An arginine ends the chain of the target, a DUF2185 domain-containing protein from Burkholderiaceae, placing a positive side chain at one edge of a site that also holds aromatic, aliphatic and acidic groups. The binder was a 124-residue nanobody. Every structure and binding outcome here came from prediction, and none was measured.

Target sequence: MRGWSFKDPMNTAVIANRKIIFEHAWISYVSHDSDDGAWQFHSNQPEPIAESDAVVVSLKKIVDLDSTVLYLSDLPMGWHAWRDFPDAPWQKAEMR

Starting nanobody: DVQLVESGGGLVQPGGSLRLSCAYSGSGFYLTYVDWYRQAPGKERELVAGIRIKLLTSADSTNYADSVKGRFTISRDSAKNTVYLQMNSLKPEDTAVYYCNADVVPGSGEYDYWGQGTQVTVSS

Modelled complex:
């Protein structure tokens, strides 16, 4: 099992889709944003994402729910990652 | 799939204003960027303005073509799933069909999505 590989401390505040936290939705999209330095974690859903879908949690909470996000610990600011199904390898690209 | 519907085009005098709307809808995915492009007769389609769709941001991440900076403002209303282009101080060279474009998550196998376009005509 990997140790804590993020440069961000475990208690770093991150934004997540509430369905990941409360409804067991899997994480399909991650961004490491250059404008505010924040991490965001999202899942697929049948409707467009709304502000009411967002919650703030610790980065540790996300890693506890899905340790595969540890593979994104080196994702630079301004990059994002996605995948097509649970536990698939992350595809990464620089955001435009 | 994503659907985009533009509205708000029309005929306006030089110096006037218009607000274009791009209403987006679609099934479970992240609409990461919405852009406005325009195409005048005999010219290539060009980027006008773009905005990142992001939750809980203190400020929208936007970009503009040099020709419209200071005159056009792109914005969004997440509650209405709509992106706006406020066009002020319009000039005859702004005459074009304006298109809304959505850039879905890269690598998903989805194509870029385009609206049908809305005509903006700036004339005396």
């Amino acid at each position: 099992m990997r140790g804590w590989s993020f440069k961000d401390p475990m208690n770093t505040a991150v934004i997540a889709n509430r369905k990941i936290i409360f409804e067991h939705a899997w994480i399909s999209y991650v961004s490491h944003d250059s404008d505010d330095g924040a991490w965001q974690f999202h899942s697929n859903q049948p409707e467009p994402i709304a502000e009411s879908d967002a919650v703030v949690v610790s980065l540790k909470k996300i890693v506890d729910l899905d340790s595969t996000v540890l593979y994104l610990s080196d994702l630079p600011m301004g990059w994002h990652a996605w995948r097509d199904f649970p536990d698939a390898p992350w595809q990464k690209a620089e955001m435009r | 799939d994503v659907q985009l519907v533009e509205s708000g085009g029309g005929l306006v005098q030089p110096g006037g204003s218009l607000r274009l709307s791009c209403a987006y809808s679609g099934s479970g995915f992240y609409l990461t960027y919405v852009d406005w492009y325009r195409q005048a007769p005999g010219k290539e389609r060009e980027l006008v303005a773009g905005i990142r769709i992001k939750l809980l941001t203190s400020a929208d991440s936007t970009n503009y073509a040099d020709s419209v900076k200071g005159r056009f403002t792109i914005s969004r209303d997440s509650a209405k799933n709509t992106v706006y282009l406020q066009m002020n101080s319009l000039k005859p060279e702004d005459t074009a069909v304006y298109y809304c474009n959505a850039d879905v998550v890269p690598g998903s196998g989805e194509y870029d999505y385009w609206g049908q376009g809305t005509q903006v005509t700036v004339s005396s």

Residues are numbered sequentially along each chain, without an antibody numbering scheme, and mutations always refer to the binder. At the start, the binder's CDR1 loop reached target Y29, H42 and R96, its CDR2 met target D33 and I49, and its CDR3 lay against target H80 and W82. Each candidate was made from, and compared with, the best design so far, called the baseline.

## Candidate 1: positions 28 and 30

The mutations were G to N at position 28 and Y to F at position 30. G28 had hydrogen-bonded to the backbone of target Q45, while Y30 packed against target Y29, H42, S43 and I49 and bonded to the N44 backbone. The result was a large predicted loss. No reliable binding arrangement emerged, leaving the cause unclear.

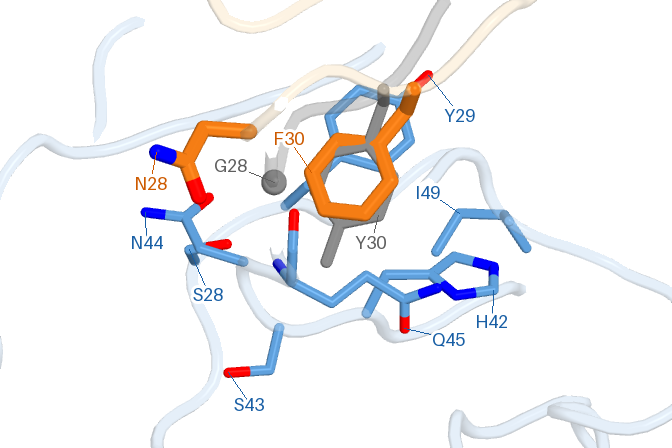
G to N at position 28 and Y to F at position 30 near target Y29, H42 and Q45, with old side chains gray, new ones orange and target residues blue. Throughout, dashed lines are the polar contacts of just the one model drawn; the discussion ignores those that don't recur across predictions.

## Candidate 2: positions 30 and 108

Y to H at position 30 altered the same ring, and S to A at position 108 changed a residue without lasting target contact. Predicted affinity fell sharply. The complex could not be modelled with confidence, and neither mutation could be singled out.

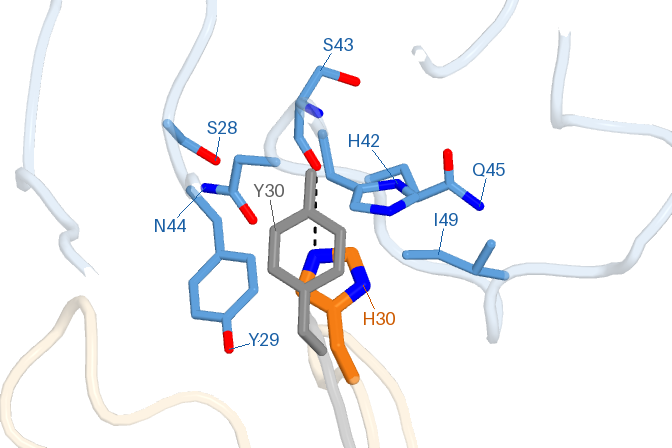
Y to H at position 30, beside target Y29, H42 and I49.

## Candidate 3: position 106

P to R at position 106 replaced a CDR3 proline that rested on target H80. This candidate was predicted to bind more tightly and became the baseline. The arginine only grazed target W82, but binder D103 gained a salt bridge to target R96, and binder G107 a backbone hydrogen bond to target Q91. Although some CDR1 and CDR2 contacts lapsed, removing the rigid proline may have let CDR3 settle better.

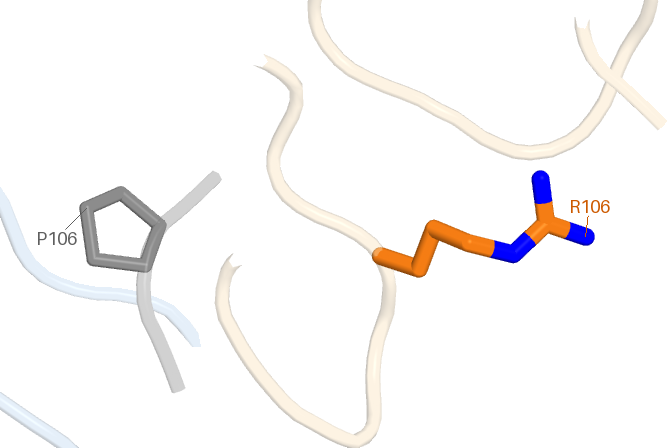
P to R at position 106, with the old binder superimposed on the new pose and no target residue near enough to draw.

## Candidate 4: position 33

Y to F at position 33 removed the hydroxyl from a ring lying against target M95 and R96. The mutation was predicted to weaken binding greatly. No dependable pose remained, suggesting that the hydroxyl helped secure the target's terminus.

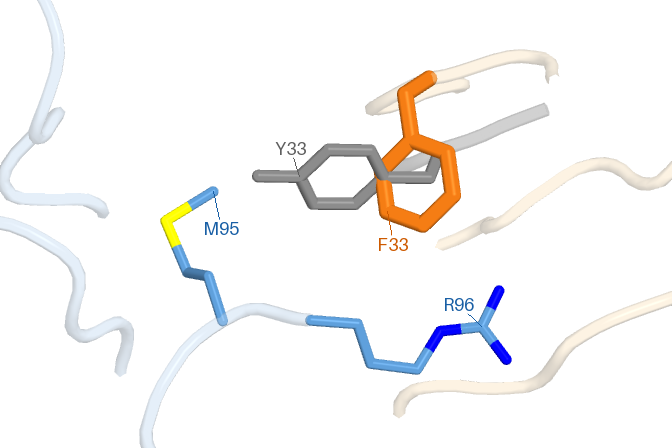
Y to F at position 33, with target M95 and R96.

## Candidate 5: positions 28 and 106

G to N at position 28 was paired with R to T at position 106. The glycine had only brushed target N44 to P46, and the arginine target W82. A large predicted loss followed. The binder's placement became uncertain, which such faint contacts did not explain.

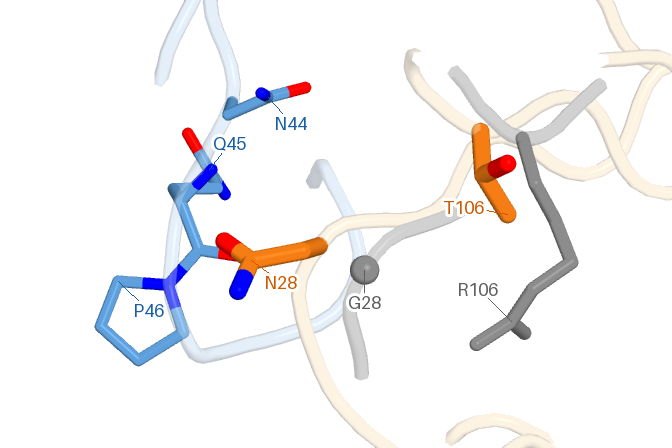
G to N at position 28 and R to T at position 106, with target N44, Q45 and P46.

## Candidate 6: position 30

Y to S at position 30 removed the ring packed against target Y29, H42 and I49. The candidate was expected to be a weaker binder. Serine kept no steady contact, probably because it was too short to reach these side chains.

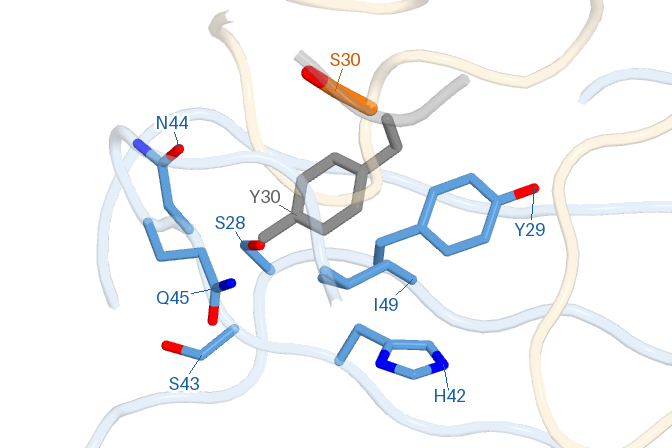
Y to S at position 30, near target Y29, H42 and I49.

## Candidate 7: positions 28 and 30

G to N at position 28 and Y to F at position 30 returned, now alongside binder R106. The glycine had skimmed target N44 to P46, and the tyrosine had packed against target Y29, H42 and I49. Predicted affinity rose, and both mutations entered the baseline.

N28 lay against target N44 and hydrogen-bonded to the Q45 backbone, while F30 retained the ring's contacts and added target S43 and N44. Binder S27 and F29 also engaged target P46 and P48, respectively. The pair apparently seated CDR1 better, though the credit could not be divided. Its opposite outcome in candidate 1 showed how much the rest of the binder could matter.

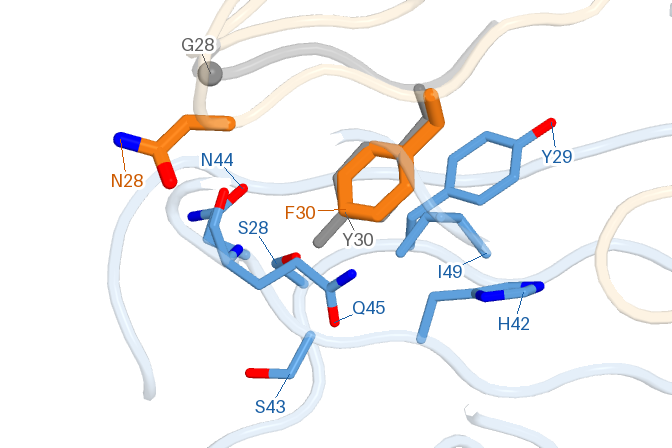
G to N at position 28 and Y to F at position 30, with target Y29, H42, N44 and Q45.

## Candidate 8: position 27

S to D at position 27 changed a serine that touched target P46 and hydrogen-bonded to its backbone. The outcome was a predicted loss. Aspartate kept the packing without the bond, plausibly because a carboxylate cannot donate a hydrogen to a backbone carbonyl.

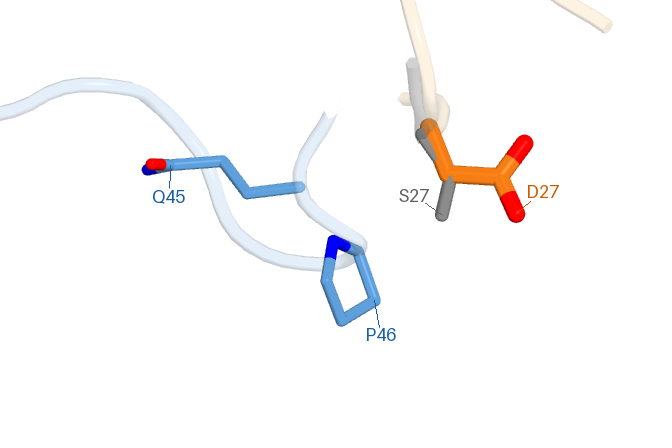
S to D at position 27, beside target Q45 and P46.

## Candidate 9: position 56

L to E at position 56 replaced a leucine nestled among target I15, H42, I49, D53 and A54. The candidate was predicted to bind more weakly. Of those partners, glutamate retained only A54. A negative charge probably suited neither the nonpolar patch nor its acidic rim.

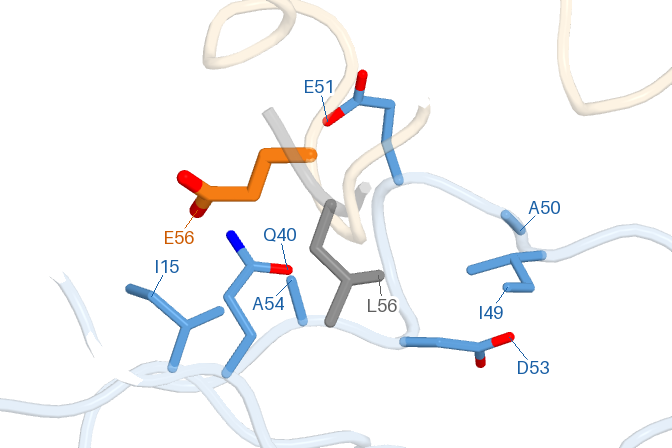
L to E at position 56, among target I15, I49, D53 and A54.

## Candidate 10: position 33

Y to K at position 33 exchanged the ring against target R96 for a positive side chain. Predicted affinity fell. Lysine still touched R96, but the salt bridge from binder D35 to that arginine disappeared, perhaps because the new charge competed for the aspartate.

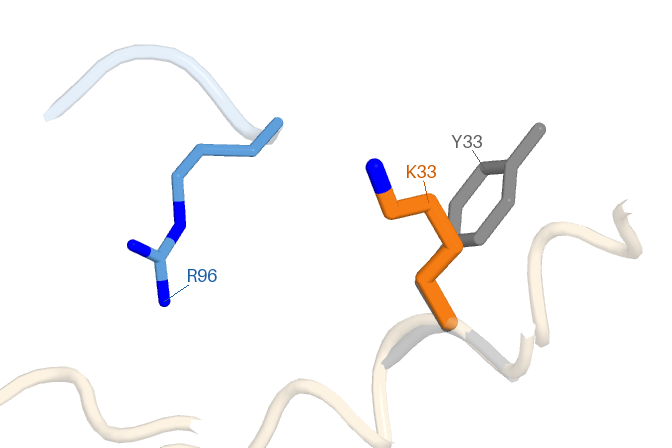
Y to K at position 33, next to target R96.

## Candidate 11: position 54

K to R at position 54 altered a lysine that touched target D33 and formed salt bridges with target D35 and D36. Predicted binding was essentially unchanged, and the baseline stood. Arginine paired with target D33 and D36, suggesting that either positive side chain could serve this acidic loop.

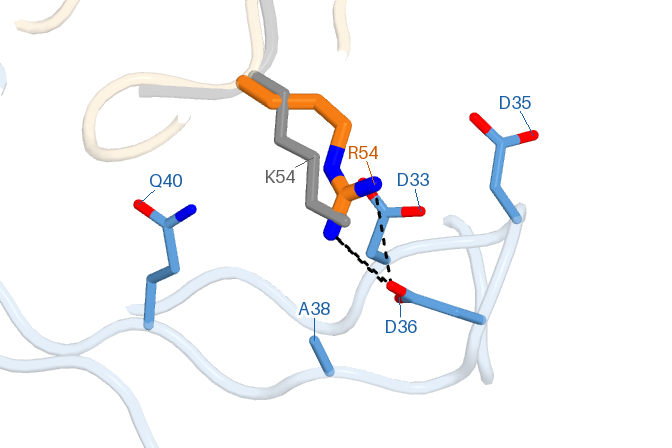
K to R at position 54, facing target D33, D35 and D36.

## Candidate 12: positions 27 and 57

The mutations were S to N at position 27 and T to S at position 57. S27 had bonded to the target's P46 backbone, while T57 barely reached target I15, Q40 and E51. Together they were predicted to weaken binding. S57 gained hydrogen bonds to target E51, but N27 lost the P46 bond and binder N28 lost its backbone pairing with target Q45. The loosening of CDR1 may have outweighed the new bonds.

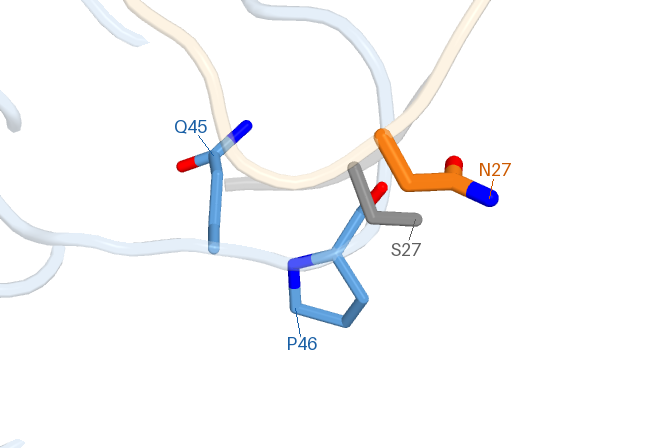
S to N at position 27, with target Q45 and P46.

## Candidate 13: positions 55 and 58

L to E at position 55 came with S to D at position 58. L55 had packed against target Y29, H42 and I49, and the backbones of L55 and S58 had bonded to target Q40 and E51, respectively. Predicted affinity held about level, and neither mutation was kept. E55 still touched target H42 and I49, while D58 sat close to the like charge of target E51. The contacts did not explain this tolerance.

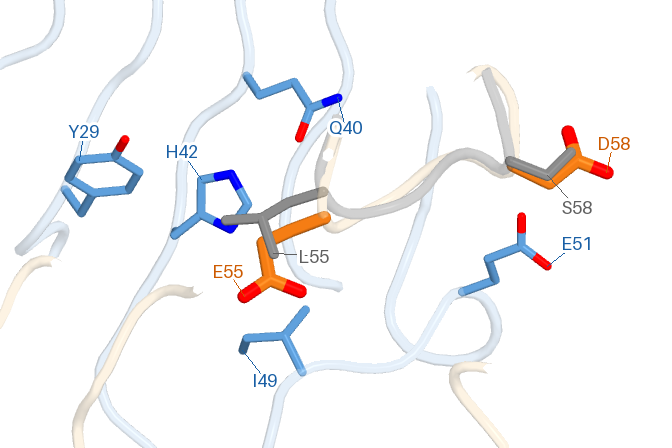
L to E at position 55 and S to D at position 58, with target H42, I49 and E51.

## Candidate 14: positions 27 and 33

S to I at position 27 removed the hydroxyl bonded to target P46, and Y to W at position 33 enlarged the ring against target R96. The candidate was expected to be a much weaker binder. W33 still met R96, but I27 scarcely touched the target, and binder F29 lost target P48. Either mutation could have unsettled CDR1.

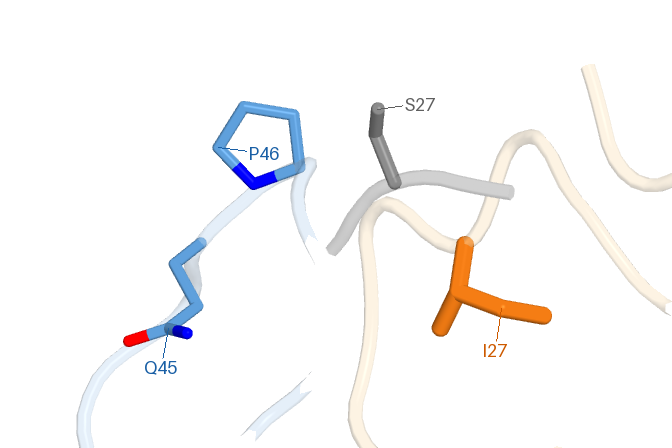
S to I at position 27, near target Q45 and P46.

## Candidate 15: positions 52 and 112

R to K at position 52 accompanied D to N at position 112. R52 had hydrogen-bonded to the target's R96 backbone, whereas D112 had no persistent contact. The pair gave a predicted gain and was carried into the baseline. K52 formed a salt bridge with target D33 and a hydrogen bond with target S34, while N112 remained unengaged. Lysine may have fitted the acidic loop better, but removing a negative charge opposite an acidic target could also have helped.

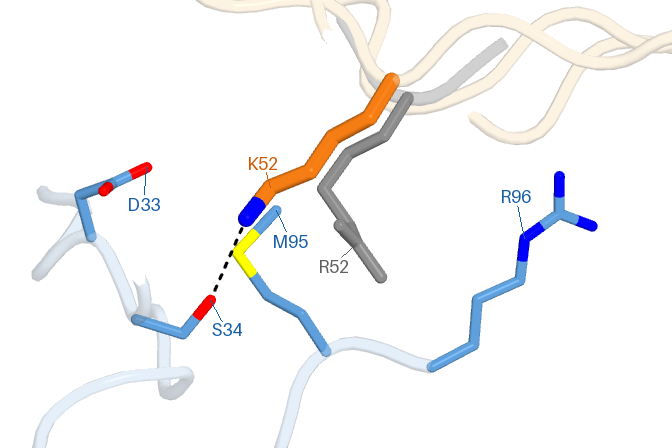
R to K at position 52, with target D33, S34, M95 and R96.

## Candidate 16: positions 54 and 110

K to R at position 54 was combined with E to V at position 110. K54 had paired with target D33 and D35, while E110 hydrogen-bonded to target H80 and lay against W82. This candidate was predicted to bind more weakly. R54 still formed salt bridges, but V110 kept only the W82 packing. Since arginine had been neutral on the previous baseline, the missing H80 bond was the likelier cause.

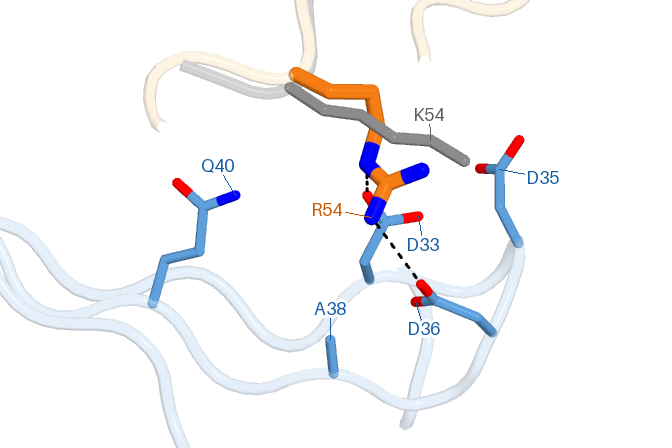
K to R at position 54, beside target D33, D35 and D36.

## Candidate 17: positions 29 and 108

The mutations were F to P at position 29 and S to M at position 108. F29 had rested on target P48, and S108 had only grazed target W82, D84 and Q91. Predicted affinity dropped steeply. M108 engaged target D84 and Q91, but P29 made no stable contact, and binder Y24 and S27 lost their hold on target P48 and P46. Proline may have distorted CDR1, although it was not tested alone.

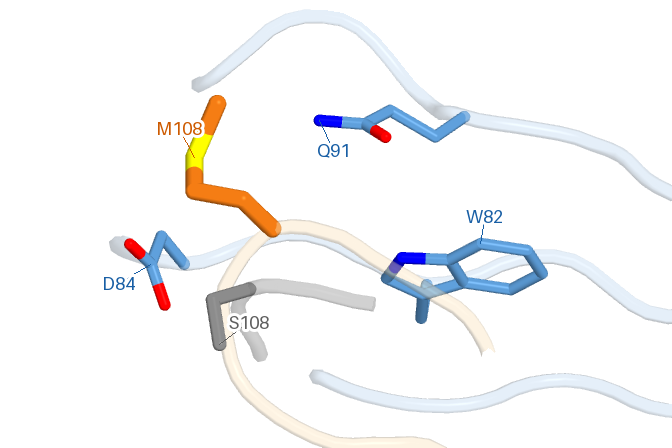
S to M at position 108, with target W82, D84 and Q91.

## Candidate 18: position 30

F to L at position 30 replaced the ring lying against target Y29, H42, S43, N44 and I49. The mutation brought a large predicted loss. Leucine reached only Y29 and I49 among these, suggesting that this surface needed the breadth of a flat ring as well as hydrophobicity.

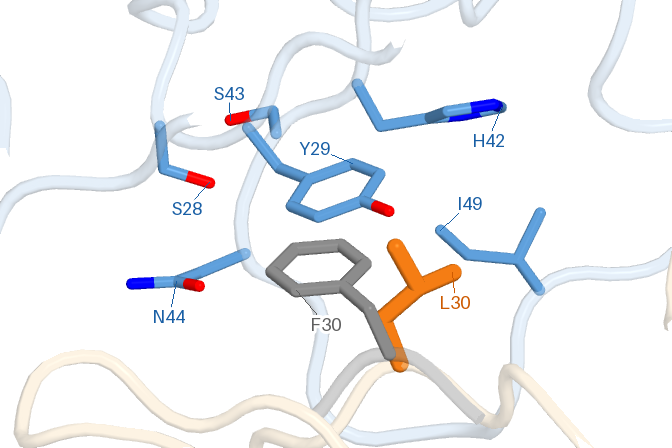
F to L at position 30, among target Y29, H42, N44 and I49.

## Candidate 19: positions 33 and 103

Y to I at position 33 and D to G at position 103 both changed partners of target R96. Y33 had packed against it and bonded to its backbone, and D103 had formed a salt bridge with it. The candidate was predicted to bind far more weakly. Both replacements barely reached the arginine, and the salt bridge from binder D35 vanished too, so the terminus had probably lost its anchoring.

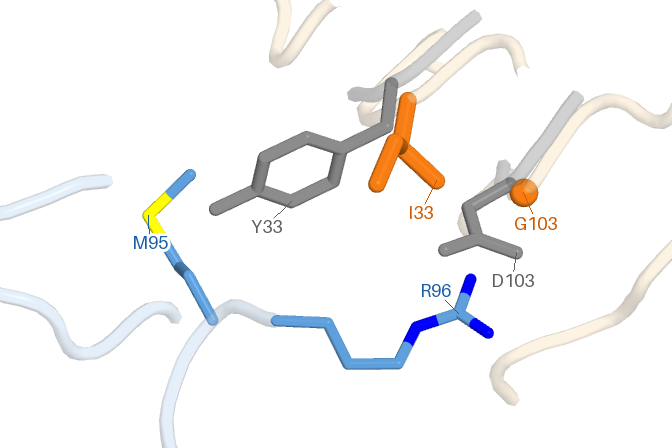
Y to I at position 33 and D to G at position 103, with target M95 and R96.

## What the predictions favored

Candidate 15 was the best design overall. It had a confidently modelled interface and was predicted to bind far more tightly than the start, carrying N28, F30, K52, R106 and N112.

Final nanobody: DVQLVESGGGLVQPGGSLRLSCAYSGSNFFLTYVDWYRQAPGKERELVAGIKIKLLTSADSTNYADSVKGRFTISRDSAKNTVYLQMNSLKPEDTAVYYCNADVVRGSGEYNYWGQGTQVTVSS

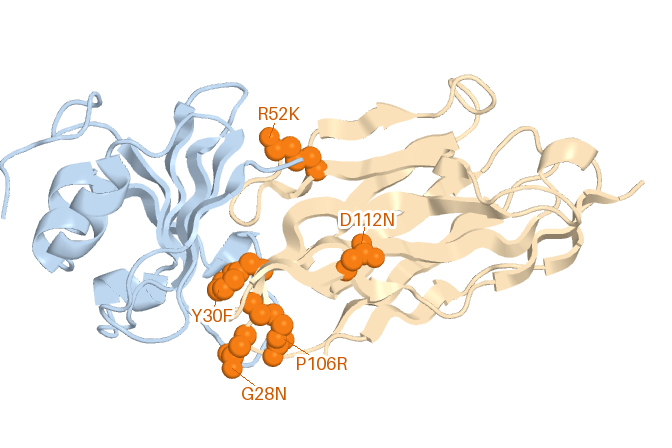
The final complex, with the target pale blue, the binder pale orange and side chains that differ from the start as orange spheres.

The predictions favored a broad aromatic ring at binder position 30 against target Y29, H42 and I49, and leucine at 56 against target I15 and A54. Along the target's N44 to P48 loop, they favored a small hydrogen-bond donor at binder position 27, with N28 and F29 beside it. The N28 and F30 pair helped only after R106 had replaced proline.

At target R96, the preferred arrangement was binder Y33 flanked by the negative charges of binder D35 and D103. The target's acidic D33 to D36 loop suited positive side chains at binder positions 52 and 54, and target H80 appeared to suit a polar partner such as binder E110.

The predictions argued against small or aliphatic residues at binder position 30, a negative charge at 27 or 56, and any tested replacement of binder Y33. New contacts elsewhere generally did not make up for loosening CDR1.